Client: How does an antibody grip a site that is mostly loops, rich in glycines and polar side chains? That is the problem on ribonuclease T1 from Leotiomyceta.

The target sequence: MQFTALFLSLVAVASAAPTELLSRDATTCGTVYYSASQVDSASQAACQYVQNGGTAGGSTYPHKYNNYEGFDFPVNGPYYEFPIKSGGAYTGGSPGADRVVINGNCDEAGVITHRGASGNNFVGCSGTS

The starting Fv, heavy chain (HC) and light chain (LC): VH: QVQLQESGPGLVAPSQSLSITCTVSGFSLTNFNVNWVRQPPGKGLEWLGMIKTDGSTKYNSALKSRLSISKDNSKSQVFLKMNSLHTDDTARYYCARNFVYALRYWGQGTTVTVSS VL: DIVLTQSPASLSASVGETVTITCRASGNIDEKLAWYQQKQGKSPQLLVYYAEYLLDGVPSRFSGSGSGTQYSLKINSLQPDDFGSYYCQHSRGQVITFGGGTKLEIK

Co-folded model of the target and the binder:
């Protein structure tokens, strides 16, 4: 993961520094593409609810995600799942199939989906395994 | 660095009103709820209420009729007002920021003594 | 309103002992329970949130557990720095209640 720098001129990096400027990875859930900014927006919305002990509208989201599927997340729990939608940050209503997963410190753990999973199970979107 | 600092009157007479200011830094009041908690000398913690990012409030039901919490986002300040003070309202008053159904960041607290 | 009953109210223990403090809720709080340590004259310090998760930097000799209405904080191999008061706290529907506290004293 790389953070975007607005102004990169020449850096004669000794042997340690890359020049890439992405802040968050895009992902695909089944056939649905989410840009890096869409993932970041959903994760930031989830973070505000989690940190403040609230939920979006009259929904149950975010809520604890127990990781029964056994995803190998790069950050420790507790984990929370929150809907990600193409049309903007989730504020309530139908959650759809796709979720961002964050922890209590608001670190992004991954993106998961019901698309292509049996029952109410999840599979990873691209980059989450 | 997340910091909260309470400032209050120290000594207040019974039947009067209490006003305490919580000044915050290291986070925005548009992003985090802030809570008020008090602790009488030698006793436990009592939650008084919270103000949410949108300015709405929740109060301890036993104290609701005497409490008012407000804020000024631009000044990074949260205000507690309590009316009709009793000597039992003598306590250390804290403000604290939410963290996952808990309160992670606390001010050092300010002591208010209600005495004639 | 939910009432939290914390026990024992006071506890004496020696360095190196293991102690358990309990918190019973008058109704289901869906594991939205936290534990705090408070040293004399200091602000409370969060140890455990969501019943079982340690805040970063809290020693692993602390552990929280429980579900439904019954919760506990266990402290293995007590250290001198662990003596003080302990509080449980619930948050459900964004309403917060504290337990009555447990004073942990050196024997």
């Amino acid at each position: 993961m790389q953070f975007t720098a607005l102004f990169l001129s020449l850096v004669a990096v000794a042997s340690a520094a890359p020049t890439e400027l992405l802040s968050r990875d895009a992902t695909t859930c089944g056939t649905v593409y989410y840009s890096a900014s869409q993932v970041d927006s959903a994760s930031q919305a989830a973070c505000q609810y989690v940190q403040n002990g609230g939920t979006a509208g009259g929904s149950t989201y975010p809520h604890k995600y127990n990781n029964y599927e056994g995803f190998d997340f790069p950050v420790n729990g507790p984990y929370y799942e929150f809907p990600i939608k193409s049309g903007g940050a989730y504020t309530g209503g139908s959650p759809g199939a796709d979720r961002v997963v964050i922890n209590g410190n608001c670190d992004e753990a991954g993106v998961i989906t019901h698309r292509g999973a049996s029952g109410n199970n999840f599979v990873g979107c691209s980059g989450t395994s | 660095q997340v910091q909260l600092q309470e400032s209050g009157p120290g000594l207040v007479a019974p039947s009067q009103s209490l006003s305490i200011t919580c000044t915050v830094s290291g986070f925005s009041l548009t992003n985090f709820n802030v809570n008020w908690v008090r602790q009488p000398p030698g006793k436990g913690l009592e939650w008084l209420g919270m103000i949410k990012t949108d300015g709405s409030t929740k109060y301890n039901s036993a104290l609701k009729s005497r409490l008012s919490i407000s804020k000024d986002n631009s000044k990074s300040q949260v205000f507690l007002k309590m009316n009709s003070l009793h000597t039992d309202d003598t306590a250390r008053y804290y403000c604290a920021r939410n963290f996952v159904y808990a309160l992670r960041y606390w001010g050092q607290g300010t002591t208010v003594t209600v005495s004639s | 309103d939910i009432v939290l009953t914390q026990s024992p109210a006071s506890l004496s223990a020696s360095v190196g002992e293991t102690v358990t403090i309990t918190c019973r809720a008058s109704g289901n709080i869906d594991e939205k329970l936290a534990w705090y340590q408070q040293k004399q004259g200091k602000s409370p310090q969060l140890l455990v949130y969501y019943a079982e998760y340690l805040l970063d930097g809290v020693p692993s000799r602390f552990s929280g557990s429980g579900s439904g209405t019954q919760y506990s904080l266990k402290i293995n191999s007590l250290q001198p720095d662990d003596f003080g008061s302990y509080y449980c706290q619930h948050s459900r529907g964004q309403v917060i209640t504290f337990g009555g506290g447990t004073k942990l004293e050196i024997k």

Consultant: Such a site offers limited hydrophobic surface, and its polar groups need new partners when they leave water. Every structure and binding change we discuss is computed, not measured. Numbering runs sequentially along each chain. In the starting model, HC meets the target helix around Gln51 and Asn52, while LC reaches target Lys64, Pro78 and Tyr80.

Client: Take that as the parent sequence. Does the mutant with HC Thr53→Leu, HC Arg104→Lys and LC Tyr50→Lys bind worse?

Consultant: Yes, it is predicted to be far worse, with no reliable placement on the target. The HC residues, in CDR-H2 and CDR-H3, only graze the target in the parent, whereas LC Tyr50 in CDR-L2 rests against target Lys64 and Tyr80. Putting lysine beside lysine is a plausible cause, though the mutations aren't separated.

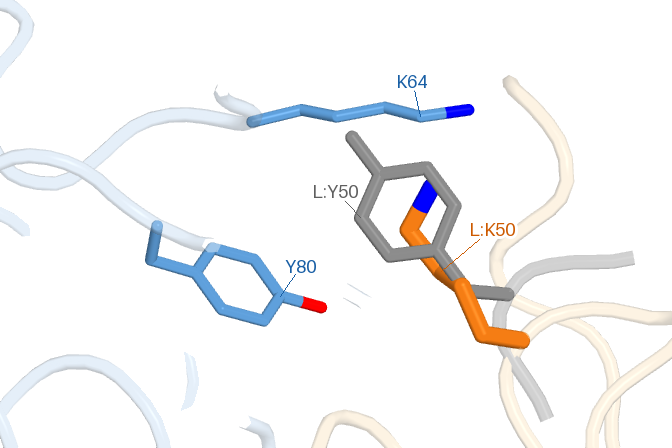
LC Tyr50→Lys near target Lys64 and Tyr80, with the old side chain gray, the new one orange and target residues blue. In every panel, a dashed line is a polar contact in that particular model; the text goes by what most predictions agree on, which may be fewer bonds.

Client: How would you class HC Tyr101→Lys with LC Asp56→Ser: stronger, weaker or unchanged?

Consultant: Much weaker in the prediction, and the complex is too uncertain to read. In the parent, HC Tyr101 in CDR-H3 lies against target Gly53, while LC Asp56 in CDR-L2 hardly reaches target Asn105. A flat ring may cover glycine's exposed backbone better than a flexible, charged chain.

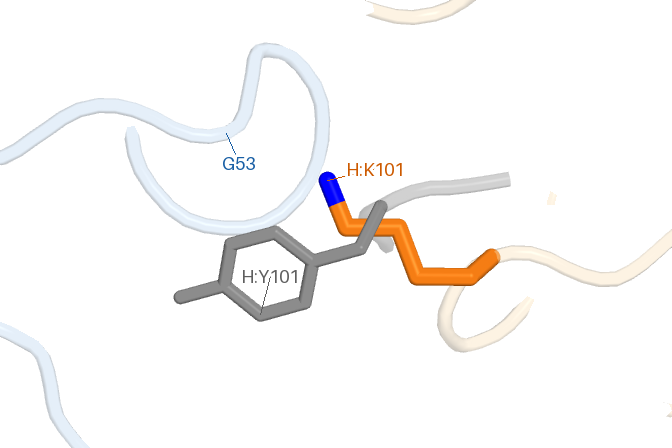
HC Tyr101→Lys beside target Gly53.

Client: Does HC Asn33→Lys, in CDR-H1, weaken or strengthen binding?

Consultant: It greatly weakens predicted binding. The asparagine sits against target Asn52 and hydrogen-bonds to it through both backbone and side chain. With lysine, no convincing complex forms, probably because this close fit can't accommodate the length or charge.

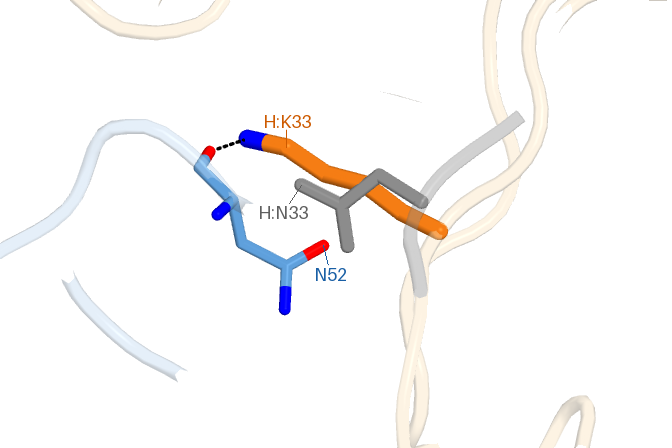
HC Asn33→Lys beside target Asn52.

Client: Is the CDR-H3 mutant with HC Asn98→Arg, Phe99→Val and Tyr101→Arg a worse binder?

Consultant: Yes, far worse as modelled, without a dependable binding geometry. The original residues cover target Gln51, Asn52, Gly53 and Gly104. Removing rings and adding positive charges seems ill suited to that uncharged patch, but no single mutation can be blamed.

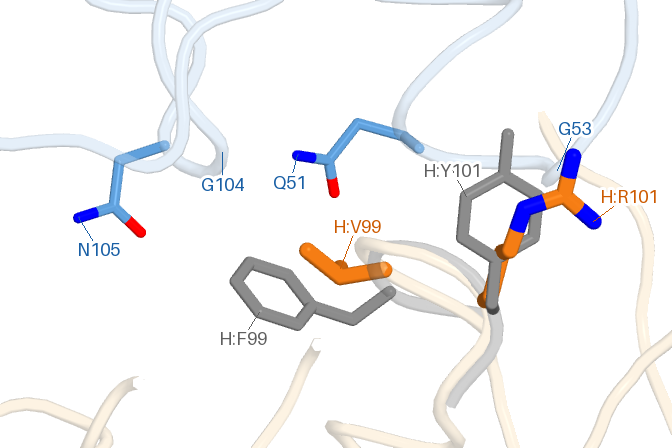
HC Phe99→Val and Tyr101→Arg, overlaid on the parent's pose, near target Gln51, Gly53 and Gly104.

Client: Where does LC Lys32→Arg with LC Ile96→Phe fall: stronger, weaker or the same?

Consultant: Stronger, by prediction, so this becomes the parent sequence. LC Lys32 in CDR-L1 has no stable contact, but arginine's broad guanidinium group hydrogen-bonds to the backbone of target Thr60 and Pro62. The antibody shifts: HC Tyr101 and LC Tyr50 gain bonds to the backbone of target Gly54 and Lys64, respectively, while CDR-H3 gives up contacts with target Gln51. LC position 96 in CDR-L3 makes no lasting contact either way, so arginine is the likelier contributor, though that is unproven.

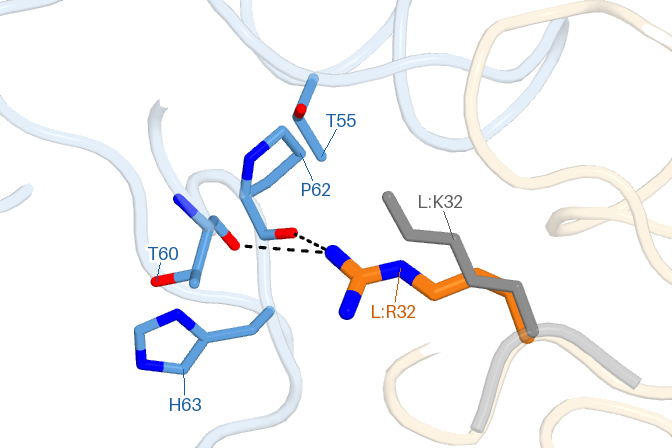
LC Lys32→Arg near target Thr60 and Pro62, with the old binder overlaid on the new pose.

Client: Do HC Phe32→Tyr, Asn33→Leu and Tyr101→Phe together strengthen or weaken binding?

Consultant: They weaken it sharply in the model, leaving no trustworthy pose. In the parent, HC Phe32 in CDR-H1 touches target Gln51, and the side chains of HC Asn33 and Tyr101 bond to the backbone of target Asn52 and Gly54. Leucine and phenylalanine can't make those bonds, which may contribute.

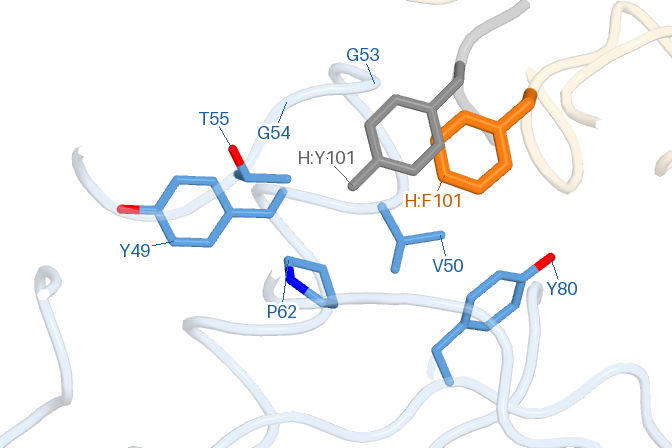
HC Tyr101→Phe near target Val50, Gly53 and Gly54.

Client: Is LC Tyr53→Arg, in CDR-L2, worse than the parent sequence?

Consultant: Yes, predicted binding is worse. Arginine keeps tyrosine's contacts with target Pro78 and Tyr80 and adds a hydrogen bond to the latter. It also presses against target Lys64, whose backbone loses its bond from LC Tyr50. Neighbouring positive charges may outweigh the gain.

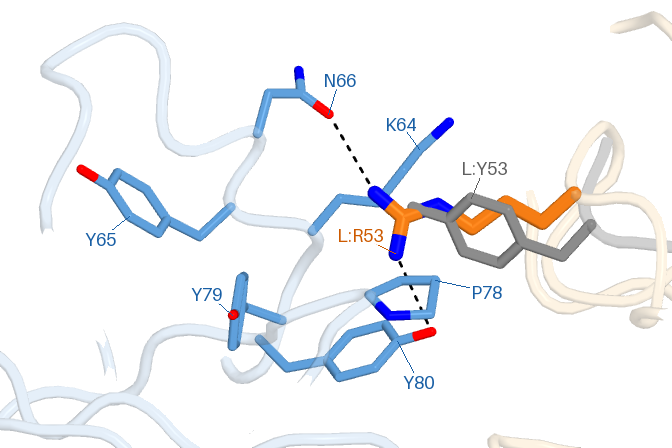
LC Tyr53→Arg near target Lys64, Pro78 and Tyr80.

Client: Sort HC Tyr101→His for me: stronger binder, weaker binder or no change?

Consultant: A weaker binder, as computed. Tyrosine covers target Val50, Gly53 and Gly54, its hydroxyl reaching the Gly54 backbone, whereas histidine merely brushes Gly53. The pose moves and LC Arg32 loses its bonds to the target backbone. The smaller ring apparently can't span this patch.

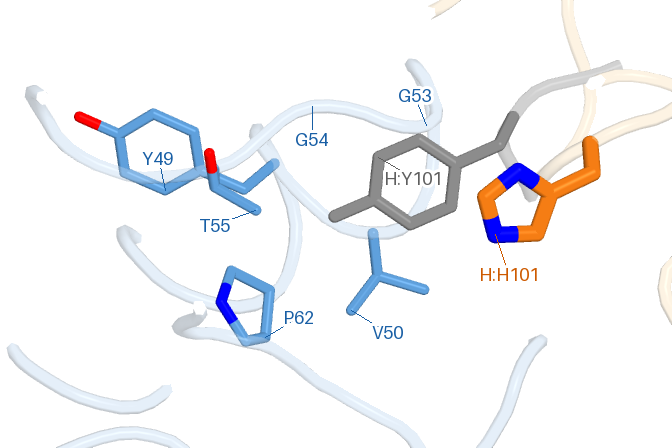
HC Tyr101→His near target Val50, Gly53 and Gly54.

Client: Which way does binding move with HC Val100→Met, LC Arg32→Val and LC Gln94→Tyr?

Consultant: It is expected to weaken. In CDR-H3, methionine still touches target Val50, Tyr80 and Gly104 but loses the main-chain bond to Val50. LC Val32 has no side-chain donor for target Thr60 and Pro62. LC Tyr94 in CDR-L3 lies on target Gly53 and Gly54 without glutamine's hydrogen bond. Packing seems a poor substitute for these bonds collectively.

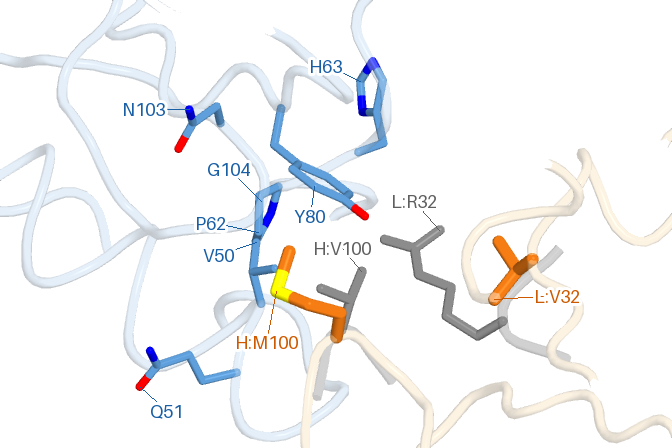
HC Val100→Met and LC Arg32→Val near target Val50, Pro62, Tyr80 and Gly104.

Client: Does the mutant with HC Asn31→Thr, LC Arg32→Lys and LC Val95→Ile bind less well?

Consultant: Yes, the prediction is worse. HC Thr31 in CDR-H1 keeps the backbone bond to target Asn52 and adds contact with Gln48, while LC position 95 in CDR-L3 stays unengaged. Lysine, however, lets go of target Thr60 and Pro62, the pose shifts, and the bonds HC Tyr101 and LC Tyr50 gained earlier disappear. That suggests LC Arg32 helps hold the parent's orientation.

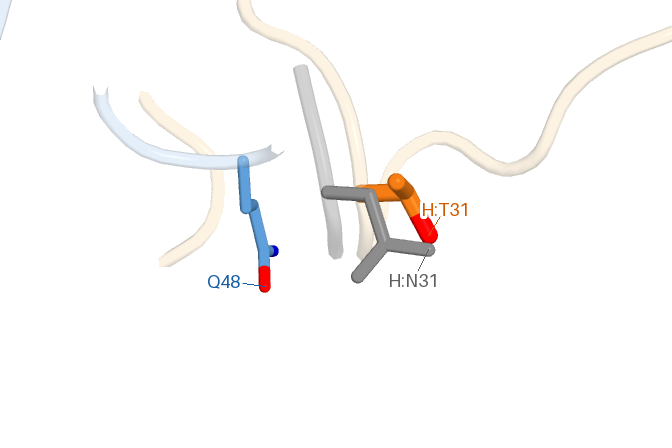
HC Asn31→Thr beside target Gln48, with the old binder overlaid on the new pose.

Client: Stronger, weaker or unchanged for LC Glu31→Ile, in CDR-L1?

Consultant: Far weaker, the model says, and it finds no settled arrangement. Glutamate forms a salt bridge with target Lys64, which isoleucine cannot replace. Since this is the only mutation, the charge pairing looks important.

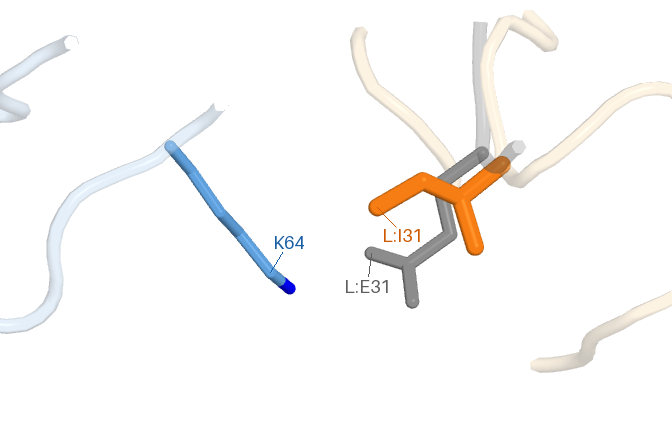
LC Glu31→Ile, overlaid on the parent's pose, beside target Lys64.

Client: Do HC Asn31→Ser, LC Leu55→Ala and LC Gln94→Asp weaken or strengthen binding?

Consultant: They strengthen predicted binding, and all three enter the parent sequence. HC Ser31 keeps the backbone bond to target Asn52, LC position 55 in CDR-L2 has no persistent contact before or after, and LC Asp94 gives up glutamine's hold on target Gly53. These contacts don't explain the gain.

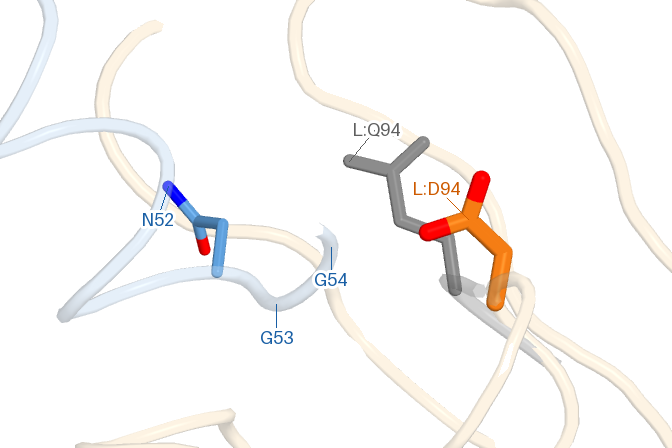
LC Gln94→Asp near target Asn52, Gly53 and Gly54.

Client: Is HC Asn98→Phe worse than that new parent?

Consultant: No, it is predicted to bind better, and it carries forward. Asparagine touches target Asn52 and bonds to its backbone, whereas the ring spreads across Gln51, Asn52 and Gly53. HC Phe99 and Val100 also close onto target Gln51, Val100 with a main-chain bond. This broader fit appears to outweigh the losses, which include HC Asn33's side-chain bond and HC Phe32's contact with target Gln51.

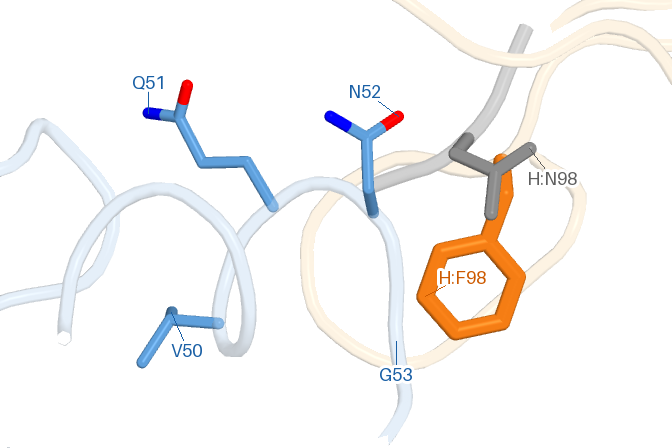
HC Asn98→Phe near target Gln51, Asn52 and Gly53.

Client: Is HC Thr57→Ala with HC Val100→Met a gain, a loss or neither?

Consultant: A large loss in computed binding. HC position 57 in CDR-H2 has no regular contact in either form. Methionine retains the main-chain bond to target Val50 but loses the one to Gln51, along with valine's packing on both. A long side chain probably fits poorly this close to the helix.

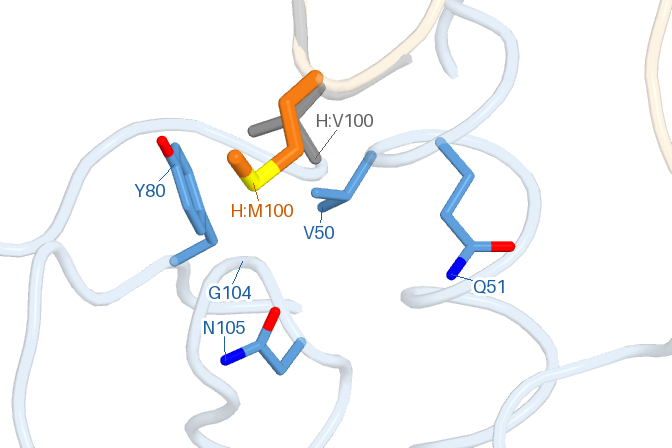
HC Val100→Met near target Val50, Gln51 and Gly104.

Client: Do HC Val100→Ser, LC Arg32→Tyr and LC Glu52→Trp tighten or loosen binding?

Consultant: They loosen it greatly in the prediction. LC Tyr32 preserves the bonds to target Thr60 and Pro62, but serine loses valine's packing and its main-chain bond to target Gln51. In CDR-L2, tryptophan removes LC Glu52's salt bridge to target Lys64. LC Arg92 in CDR-L3 also releases target Thr55. Any of these losses could matter.

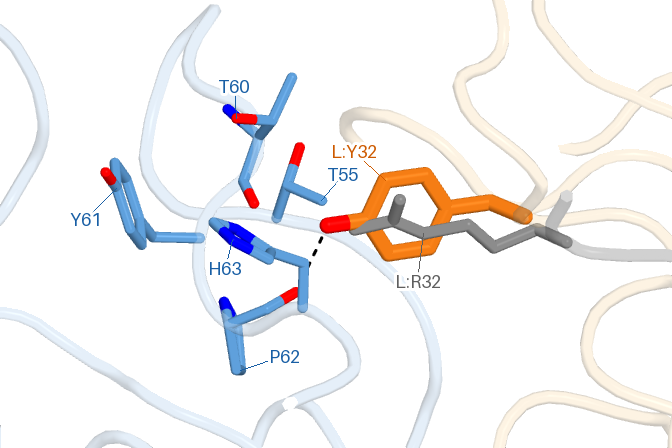
LC Arg32→Tyr near target Thr55, Thr60 and Pro62.

Client: Is binding worse with HC Phe98→Leu, HC Val100→Leu and LC Tyr50→Glu?

Consultant: Yes, far worse as modelled. HC Leu98 reaches only target Asn52, and HC Leu100 loses target Gln51. LC Glu50 touches target Tyr80 and bonds through its backbone to Lys64, but lacks the ring's packing against His63 and Lys64. Shape seems to matter beyond hydrophobicity or complementary charge, though the effects are entangled.

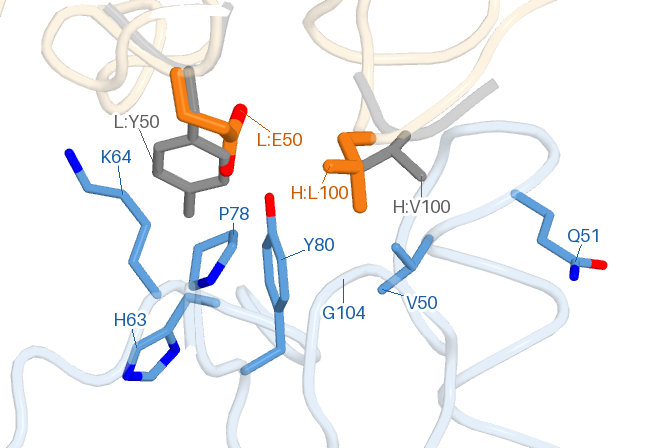
HC Val100→Leu and LC Tyr50→Glu near target Val50, Gln51, Lys64 and Tyr80.

Client: And LC Arg32→Lys alone: stronger, weaker or no change?

Consultant: Weaker, by prediction. Here lysine keeps the bonds to the backbone of target Thr60 and Pro62, yet LC Arg92 loses its bonds to target Thr55 and the Ser59 backbone. Arginine at LC position 32 may support that neighbouring network in a way that charge alone doesn't.

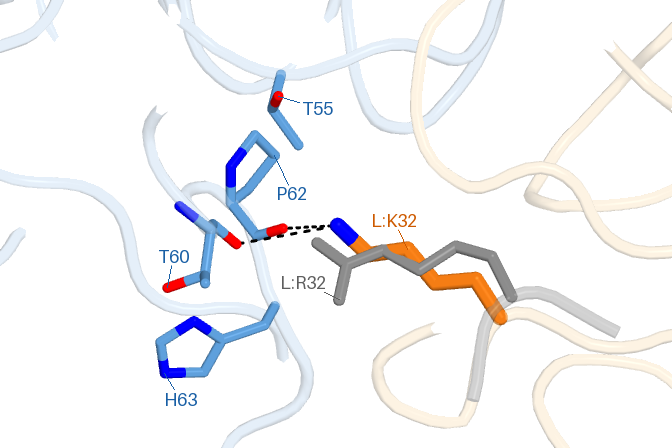
LC Arg32→Lys near target Thr55, Thr60 and Pro62.

Client: Which design comes out best overall?

Consultant: The one carrying HC Asn31→Ser and Asn98→Phe with LC Lys32→Arg, Leu55→Ala, Gln94→Asp and Ile96→Phe. It is predicted to bind far better than the start, with a confidently modelled interface.

Its sequence: VH: QVQLQESGPGLVAPSQSLSITCTVSGFSLTSFNVNWVRQPPGKGLEWLGMIKTDGSTKYNSALKSRLSISKDNSKSQVFLKMNSLHTDDTARYYCARFFVYALRYWGQGTTVTVSS VL: DIVLTQSPASLSASVGETVTITCRASGNIDERLAWYQQKQGKSPQLLVYYAEYLADGVPSRFSGSGSGTQYSLKINSLQPDDFGSYYCQHSRGDVFTFGGGTKLEIK

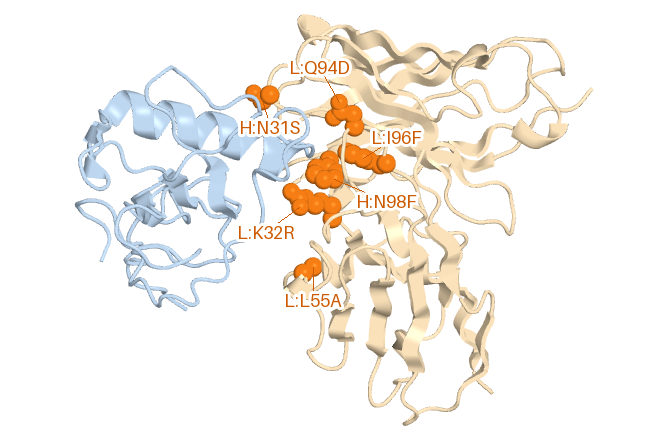
The final complex, with the target pale blue, the binder pale orange and side chains that differ from the start as orange spheres.

Client: So what does this target want from a binder?

Consultant: The predictions favor a close fit between CDR-H3 and the target from Val50 to Gly53: phenylalanine at HC 98, compact valine at HC 100 with its backbone paired to the target's, and tyrosine at HC 101. HC Phe99 and Asn33 complete that patch.

On the light chain, they favor arginines at LC 32 and 92, donating hydrogen bonds to the target loop from Thr55 to Pro62. Target Lys64 is best met by glutamates at LC 31 and 52, with tyrosines at LC 50 and 53 covering it and nearby target Pro78 and Tyr80. The case is firmest for positions mutated alone: HC 33, 98 and 101, and LC 31, 32 and 53.

They argue against positive charge at HC 33 or 101, or at LC 50 or 53, against longer or polar side chains at HC 100, and against removing the acidic partners of target Lys64.